Designing a nanobody against a Transposase InsH N-terminal domain-containing protein

The target is a Transposase InsH N-terminal domain-containing protein from Candidatus Kuenenbacteria.

Target sequence: MQHPTDKTSKMLLTTEAELFDKLIDKNDPFRKLEKIIDFDELSEPLRECYSDIGSDGIDVAKGFKALLVQFWEDYSDREMEKALRYNIAIRWFAGFSLTEDTPDHSYFGKLRRRIGPSKLADIFNRVNAILKQYGLFGID

Starting nanobody, numbered sequentially along the chain: QVQLVESGGGLVQPGGRLRLSCAASGFTSGIRVMQWYRQSPGTERELVAAILIKLGDTDYGDSVKGRFTISRDNAKTTVYLEMNSLKPEDTATYYCSAYTLLASYWGRGTQVTVSS

Predicted structure:
Amino acid sequence: MQHPTDKTSKMLLTTEAELFDKLIDKNDPFRKLEKIIDFDELSEPLRECYSDIGSDGIDVAKGFKALLVQFWEDYSDREMEKALRYNIAIRWFAGFSLTEDTPDHSYFGKLRRRIGPSKLADIFNRVNAILKQYGLFGID
Amino acid sequence: QVQLVESGGGLVQPGGRLRLSCAASGFTSGIRVMQWYRQSPGTERELVAAILIKLGDTDYGDSVKGRFTISRDNAKTTVYLEMNSLKPEDTATYYCSAYTLLASYWGRGTQVTVSS
Repeated sequence: MQHPTDKTSKMLLTTEAELFDKLIDKNDPFRKLEKIIDFDELSEPLRECYSDIGSDGIDVAKGFKALLVQFWEDYSDREMEKALRYNIAIRWFAGFSLTEDTPDHSYFGKLRRRIGPSKLADIFNRVNAILKQYGLFGID
Repeated sequence: QVQLVESGGGLVQPGGRLRLSCAASGFTSGIRVMQWYRQSPGTERELVAAILIKLGDTDYGDSVKGRFTISRDNAKTTVYLEMNSLKPEDTATYYCSAYTLLASYWGRGTQVTVSS
């Protein structure tokens, strides 16, 4: 039998999903992005750039989403490091859990070099075209 | 008013060099990427070079690697294409483009002709 008034039990039942749900506005642009765009599908062509990622530990979709945020916010690598570490909406969007370590600034430059600026621009243009179609523009 | 203005095109002999410039003005959103494309009659437009304006990362088409260099000025409003060891195959109209989060923008192009 559940004891919904038991403060200790309620705290133990609070999940990461519930915390993100409470902390991130339901109308936040990143929530809309996640619903509209299949990031697993978009990042699939990049898997070849990750051929030796087995030791890296960061999924290709997480890395791609982090770069997308970097482009939208026009963040330097160090600003992106801070944003991913300390911004709850960005952490959620990129797919990092609340307690998961996030990459340092050197990760982003390495990833961009593996993919290439031209391929990134093409993919991000397609993302922005989709957002424009749904009335969602860049996050400035 | 958004503008991309290319300059520096012209006629040059094989083995020669040219420097193209693309000046960006009127942009209210930050430019994320600037690129050079080229097109010869009857062919598809080809990527030549790209630069991430704030981050500095560059990329090149296979046919120009080692011969062409893209760079930007300190104000990050102008990009350059240094073209060395030019070949007749490099003859094309060269276009500058700029990507913001809202759209891609294109210049009118500048002609480069490499012939004896």

All structures and outcomes here are computed predictions, not measurements, and real binding may differ.

Round 1 puts proline in place of the binder's Asp57, arginine in place of Tyr99 and threonine in place of Ser104. The likely result is a large loss in predicted affinity. In the starting design, Asp57 in CDR2 forms a salt bridge with the target's Arg112, Tyr99 in CDR3 rests against the target's Asn125, and Ser104 has no steady partner. The variant cannot be placed reliably on the target. Proline removes a charge and restricts the backbone, which may matter, but the three changes cannot be judged separately.

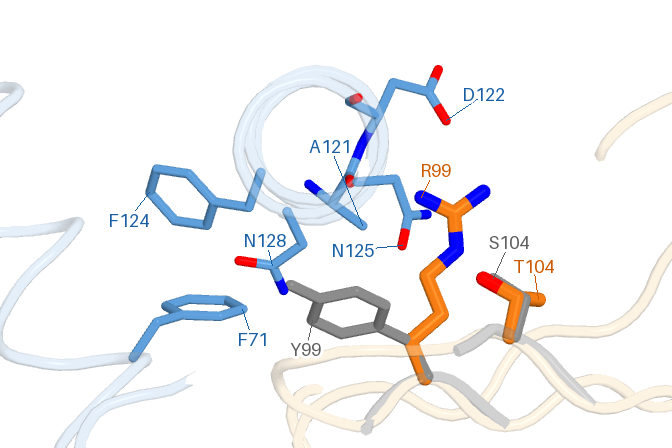
Arginine at 99 and threonine at 104, laid onto the earlier pose near the target's Phe124, Asn125 and Asn128, with old side chains gray, new ones orange and target residues blue. Here and below, any dashes link polar atoms that lie close in one sampled model; the discussion ignores those that don't recur across predictions.

Round 2 returns to the starting design and puts tyrosine in place of Arg32, lysine in place of Leu55 and glutamine in place of Ser104. With these in place, the binder is predicted to fall far short of the starting design. Arg32, in CDR1, normally pairs with the target's Asp74 and hydrogen-bonds to the backbone of Phe71 and Trp72, while Leu55, in CDR2, lies against the target's Gln70, Ser76 and Arg112. No dependable pose emerges. One possible cause is that lysine brings a positive charge close to that arginine.

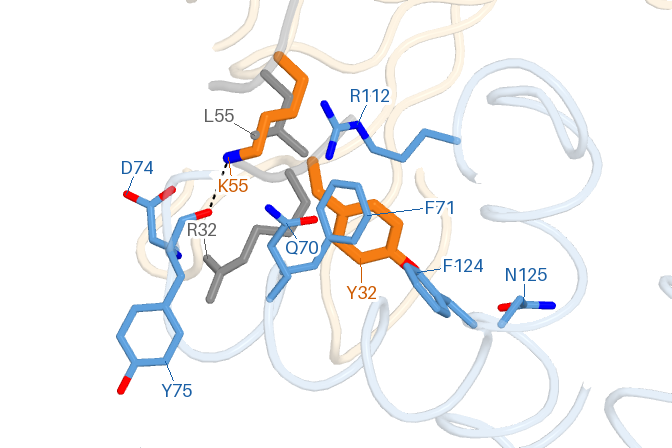
Lysine at 55 and tyrosine at 32, with the target's Gln70, Phe71, Asp74 and Arg112.

In round 3, methionine in place of Lys54, serine in place of Leu55 and glutamine in place of Leu101 together appear to impair predicted binding severely. Methionine cannot keep the salt bridge from Lys54 to the target's Glu79. The other changes replace hydrophobic side chains with polar ones, including the CDR3 leucine that nestles against the target's Phe71, Trp72 and Gly138. Any of these losses could explain why the complex has no trustworthy arrangement.

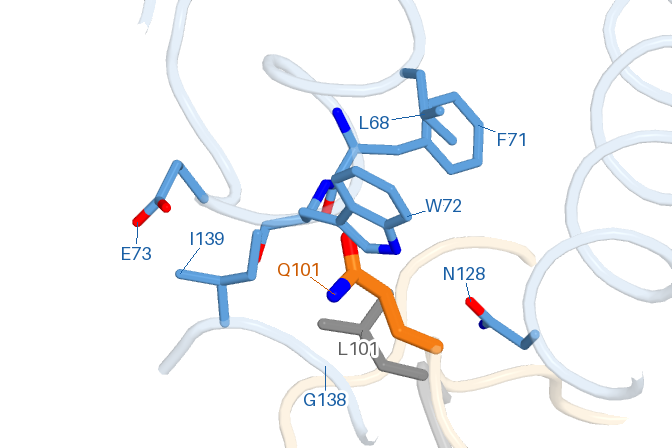
Glutamine at 101, laid onto the earlier pose beside the target's Phe71, Trp72 and Gly138.

Round 4 makes a single change, threonine in place of Asp59 in CDR2. The forecast is a steep drop in affinity. Aspartate sits against the target's Pro117, whereas with threonine the binder's position becomes uncertain. That modest contact does not account for so large an effect.

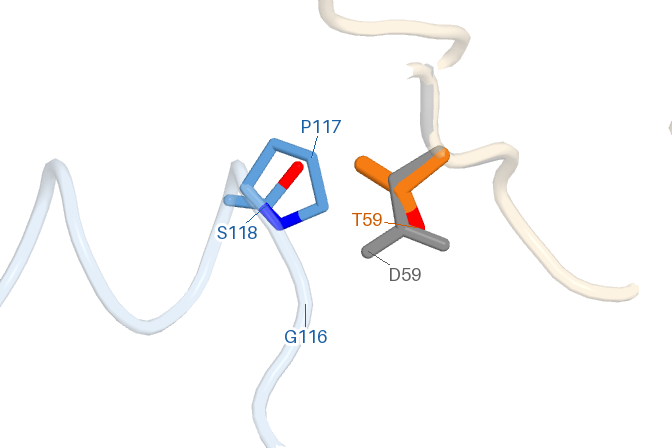
Threonine at 59, laid onto the earlier pose next to the target's Gly116, Pro117 and Ser118.

With serine in place of Asp59 in round 5, the binder is expected to bind less well than the starting design, although it holds a pose and still touches the target's Pro117. Serine and threonine both offer a hydroxyl where aspartate has a carboxylate. Since both fare worse, the charge or reach of the carboxylate probably matters here.

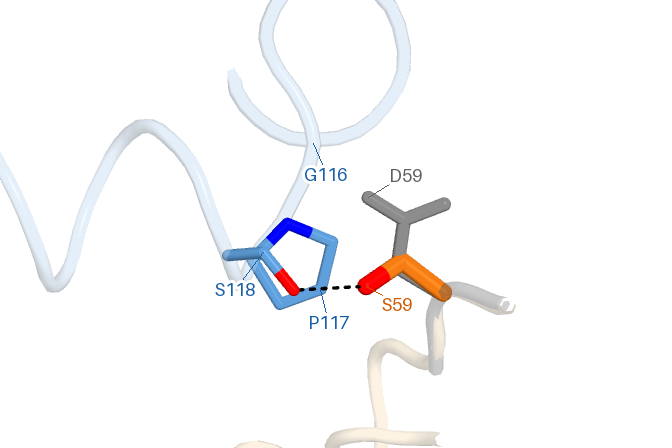
Serine at 59, with the target's Gly116, Pro117 and Ser118.

In round 6, phenylalanine in place of Gln35 appears to have no real effect on predicted binding. This CDR1 glutamine only grazes the target's Ser118, and the ring makes fuller contact with it. A small polar residue probably offers an aromatic ring little to bury. The starting design remains the best so far.

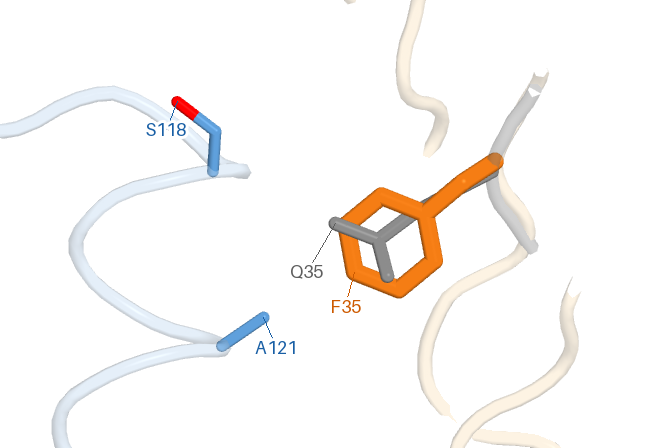
Phenylalanine at 35, with the target's Ser118 and Ala121.

Round 7 puts phenylalanine in place of Leu55. The prediction points to a gain in affinity. The ring keeps leucine's contacts with the target's Gln70 and Arg112, and exchanges Ser76 for Phe71. An aromatic face suits such neighbors, since it can lie against both another ring and the flat end of an arginine. Nearby, the binder's Leu52 gains contact with the target's Arg112 and Leu120. The salt bridges also rearrange: the binder's Lys54 leaves the target's Glu79 for Asp74, and the binder's Arg32 loses its bridge to that aspartate. Phe55 is carried forward.

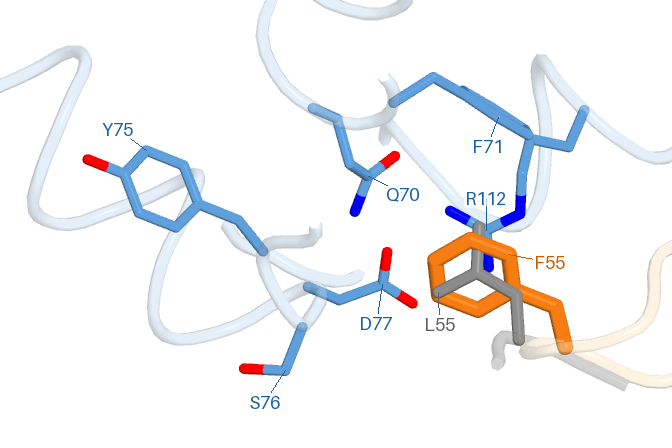
Phenylalanine at 55, with the target's Gln70, Phe71 and Arg112.

With tryptophan in place of Leu52 in round 8, the binder is predicted to underperform the best design so far. Both side chains touch the target's Phe71, Arg112, Pro117 and Leu120, so the added bulk finds no new partner. Elsewhere, the binder's Leu47 and Asp57 reach the target's Ser118 and Arg113 respectively, while its Ser104 loses a hydrogen bond to Asn125. Leucine may already fill this space, leaving tryptophan to nudge the binder out of position.

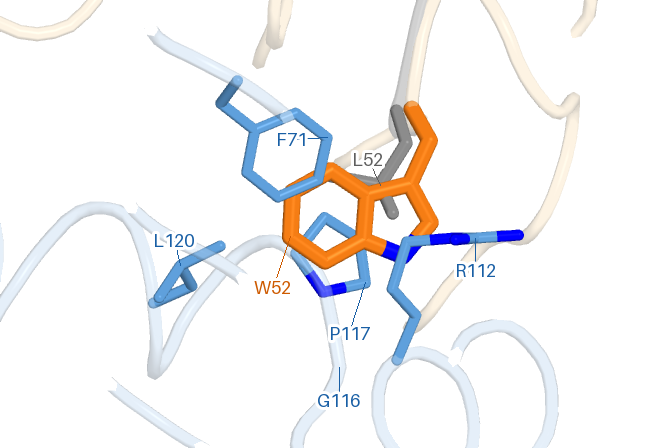
Tryptophan at 52, among the target's Phe71, Arg112, Pro117 and Leu120.

In round 9, aspartate in place of Ile51 appears to weaken modelled binding greatly. Either residue merely brushes the target's Pro117, so the effect seems indirect. Position 51 usually faces into the nanobody's core, where a charge could disturb CDR2. Consistent with this, the binder's Leu52 loses the target's Leu120, and its Asp59 loses a hydrogen bond to the backbone of the target's Ser118. A new contact from the binder's Leu47 to that serine does not compensate.

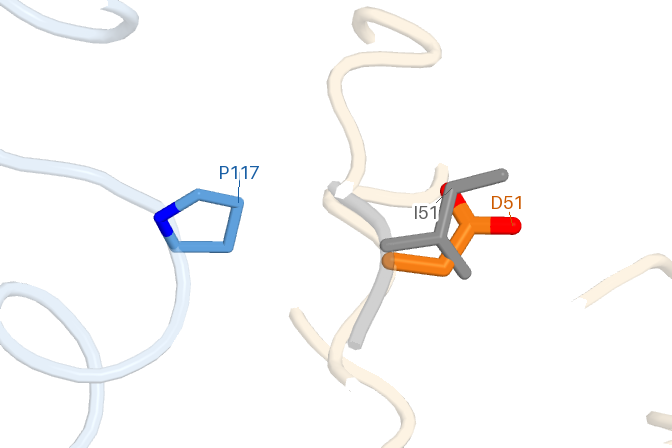
Aspartate at 51, with the target's Pro117.

Round 10 combines proline in place of Ala50, aspartate in place of Phe55 and serine in place of Asp59. The expected result is a heavy loss in affinity. In the best design so far, Ala50 lies against the target's Pro117 and Ser118, and Asp59 hydrogen-bonds to both the side chain and backbone of that serine. The variant has no reliable placement. Serine at 59 was already unfavorable alone, and removing the ring at 55 or constraining the backbone at 50 may add to the cost.

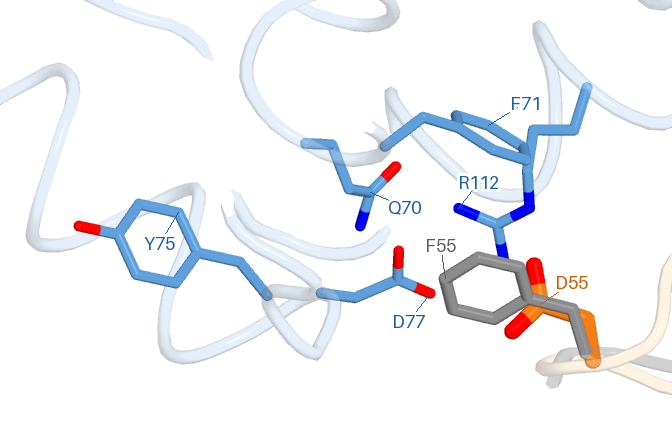
Aspartate at 55, laid onto the earlier pose near the target's Gln70, Phe71 and Arg112.

With serine in place of Arg32 in round 11, the binder is predicted to outbind the best design so far. Arginine's contact with the target's Asp74 and its hydrogen bond to the backbone of Phe71 disappear, while serine sits against Phe71 and Phe124. CDR3 adjusts too. Its Tyr99 gains the target's Ala121 but loses Phe124 and a hydrogen bond to Asn128, the backbone of its Thr100 bonds to that asparagine, and its Ser104 releases the target's Asn125. Arginine had already lost its salt bridge, and a small residue may let the surfaces settle together better. Ser32 is kept alongside Phe55.

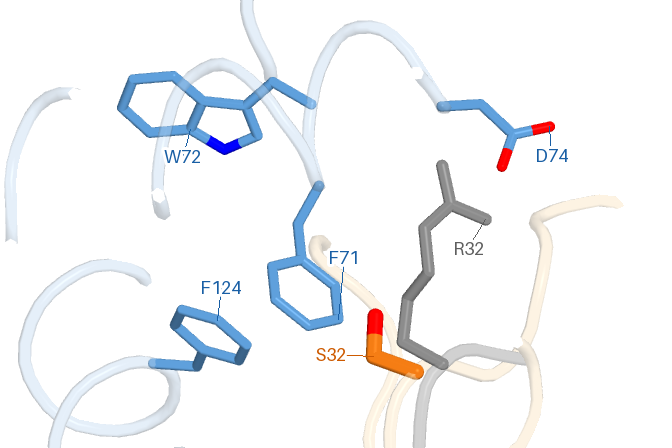
Serine at 32, with the target's Phe71, Asp74 and Phe124.

In round 12, serine in place of Thr100 appears to leave predicted binding about the same. The backbone hydrogen bond to the target's Asn128 fades to a slight touch. Meanwhile, the binder's Leu101 gains the target's Leu68, and its Leu102 moves from Phe137 to Trp72. These gains and losses may cancel, and threonine stays.

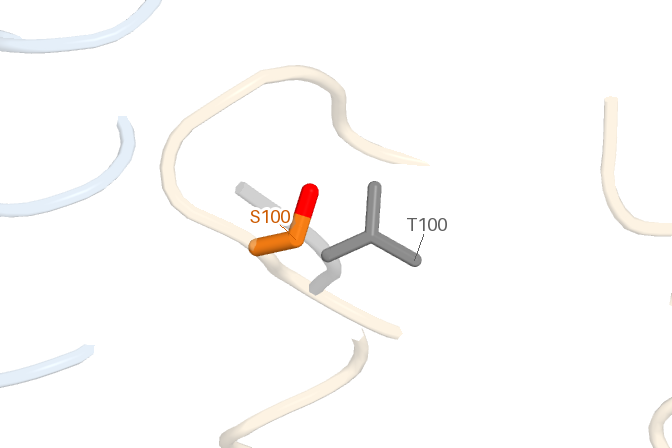
Serine in place of the binder's Thr100, with no target residue close enough to be drawn.

Round 13 puts arginine in place of Gly30, arginine in place of Lys54 and tryptophan in place of Leu102. Predicted affinity probably shows no real difference. Glycine had no steady contact, whereas Arg30 in CDR1 forms a salt bridge with the target's Asp74, and Arg54 keeps lysine's bridge to the same residue. Trp102 retains leucine's contact with the target's Phe137, adds Trp72 and makes a backbone hydrogen bond to Asn128. The contacts do not explain why these additions bring no gain, and the set is not kept.

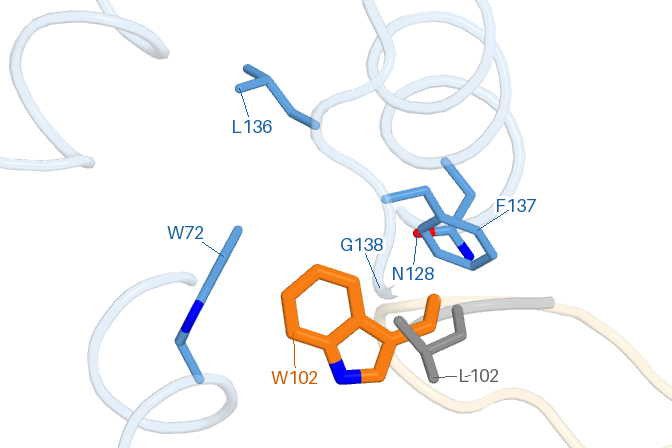
Tryptophan at 102, with the target's Trp72, Asn128 and Phe137.

With arginine in place of Gly30, valine in place of Tyr99 and tryptophan in place of Leu102 in round 14, the binder is expected to outperform the best design so far. Arg30 again pairs with the target's Asp74 and now also hydrogen-bonds to the backbone of Trp72. Val99 keeps the target's Asn125 but gives up Ala121. Trp102 spreads across the target's Trp72, Leu131, Leu136, Phe137 and Gly138, a largely hydrophobic patch well suited to a broad ring. Valine may make room for this fit, but the variant also differs from round 13 in keeping Lys54, so no single change earns the credit. All three are carried forward.

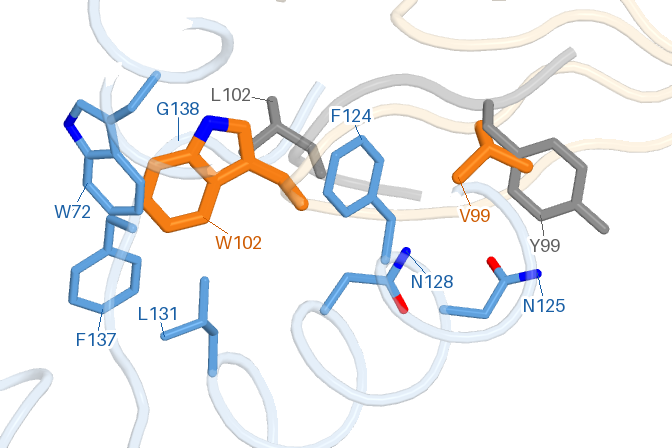
Tryptophan at 102 and valine at 99, with the target's Trp72, Asn125, Leu131 and Phe137.

In round 15, leucine in place of Phe55, leucine in place of Asp59 and phenylalanine in place of Tyr105 appear to impair predicted binding sharply. The first reverses the change from round 7. The second removes the carboxylate that bonds to the target's Ser118, and the third removes a CDR3 hydroxyl, the likely source of a hydrogen bond to the target's Asp140. The variant has no settled pose, and the share of each loss is unknown.

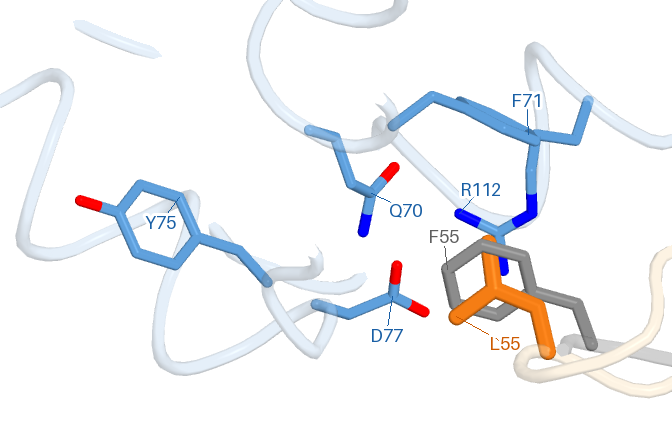
Leucine at 55, with the target's Gln70, Phe71 and Arg112.

The best design overall is the one from round 14, which carries Arg30, Ser32, Phe55, Val99 and Trp102. Its interface is modelled with confidence, and it is predicted to bind far better than the starting nanobody.

Final sequence: QVQLVESGGGLVQPGGRLRLSCAASGFTSRISVMQWYRQSPGTERELVAAILIKFGDTDYGDSVKGRFTISRDNAKTTVYLEMNSLKPEDTATYYCSAVTLWASYWGRGTQVTVSS

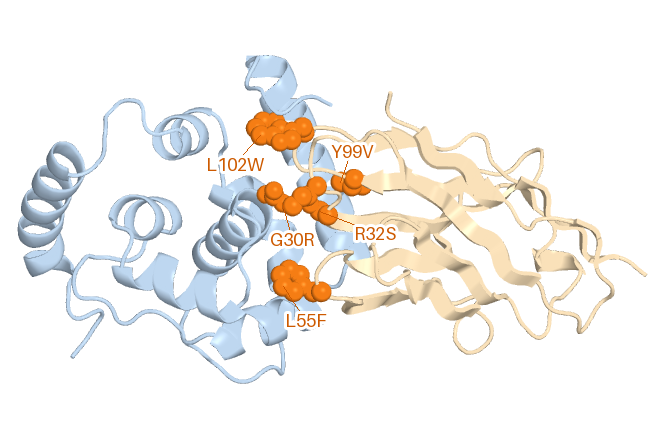
The whole final complex, with the target pale blue, the binder pale orange and side chains that differ from the start as orange spheres.

Against this target, the predictions favor hydrophobic side chains of the right size around its Phe71 and Trp72. On the binder, that means phenylalanine at 55, leucine at 52 and leucine at 101, with a small serine at 32. Tryptophan at 102, reaching the target's Leu131 and Phe137, is favored in combination with Arg30 and Val99.

Polar contacts complete the modelled interface. The binder's Arg30 and Lys54 supply positive charges for the target's Asp74, and its Asp59 hydrogen-bonds to Ser118. The backbone at binder positions 100 and 103 meets the target's Asn128, while the binder's Thr28, Ser29 and Tyr105 bond to Asp140.

The predictions argue against replacing the binder's Asp59, introducing aspartate at 51 or enlarging Leu52 to tryptophan. Polar or charged residues at 55 also look unpromising, although they were tried only alongside other changes.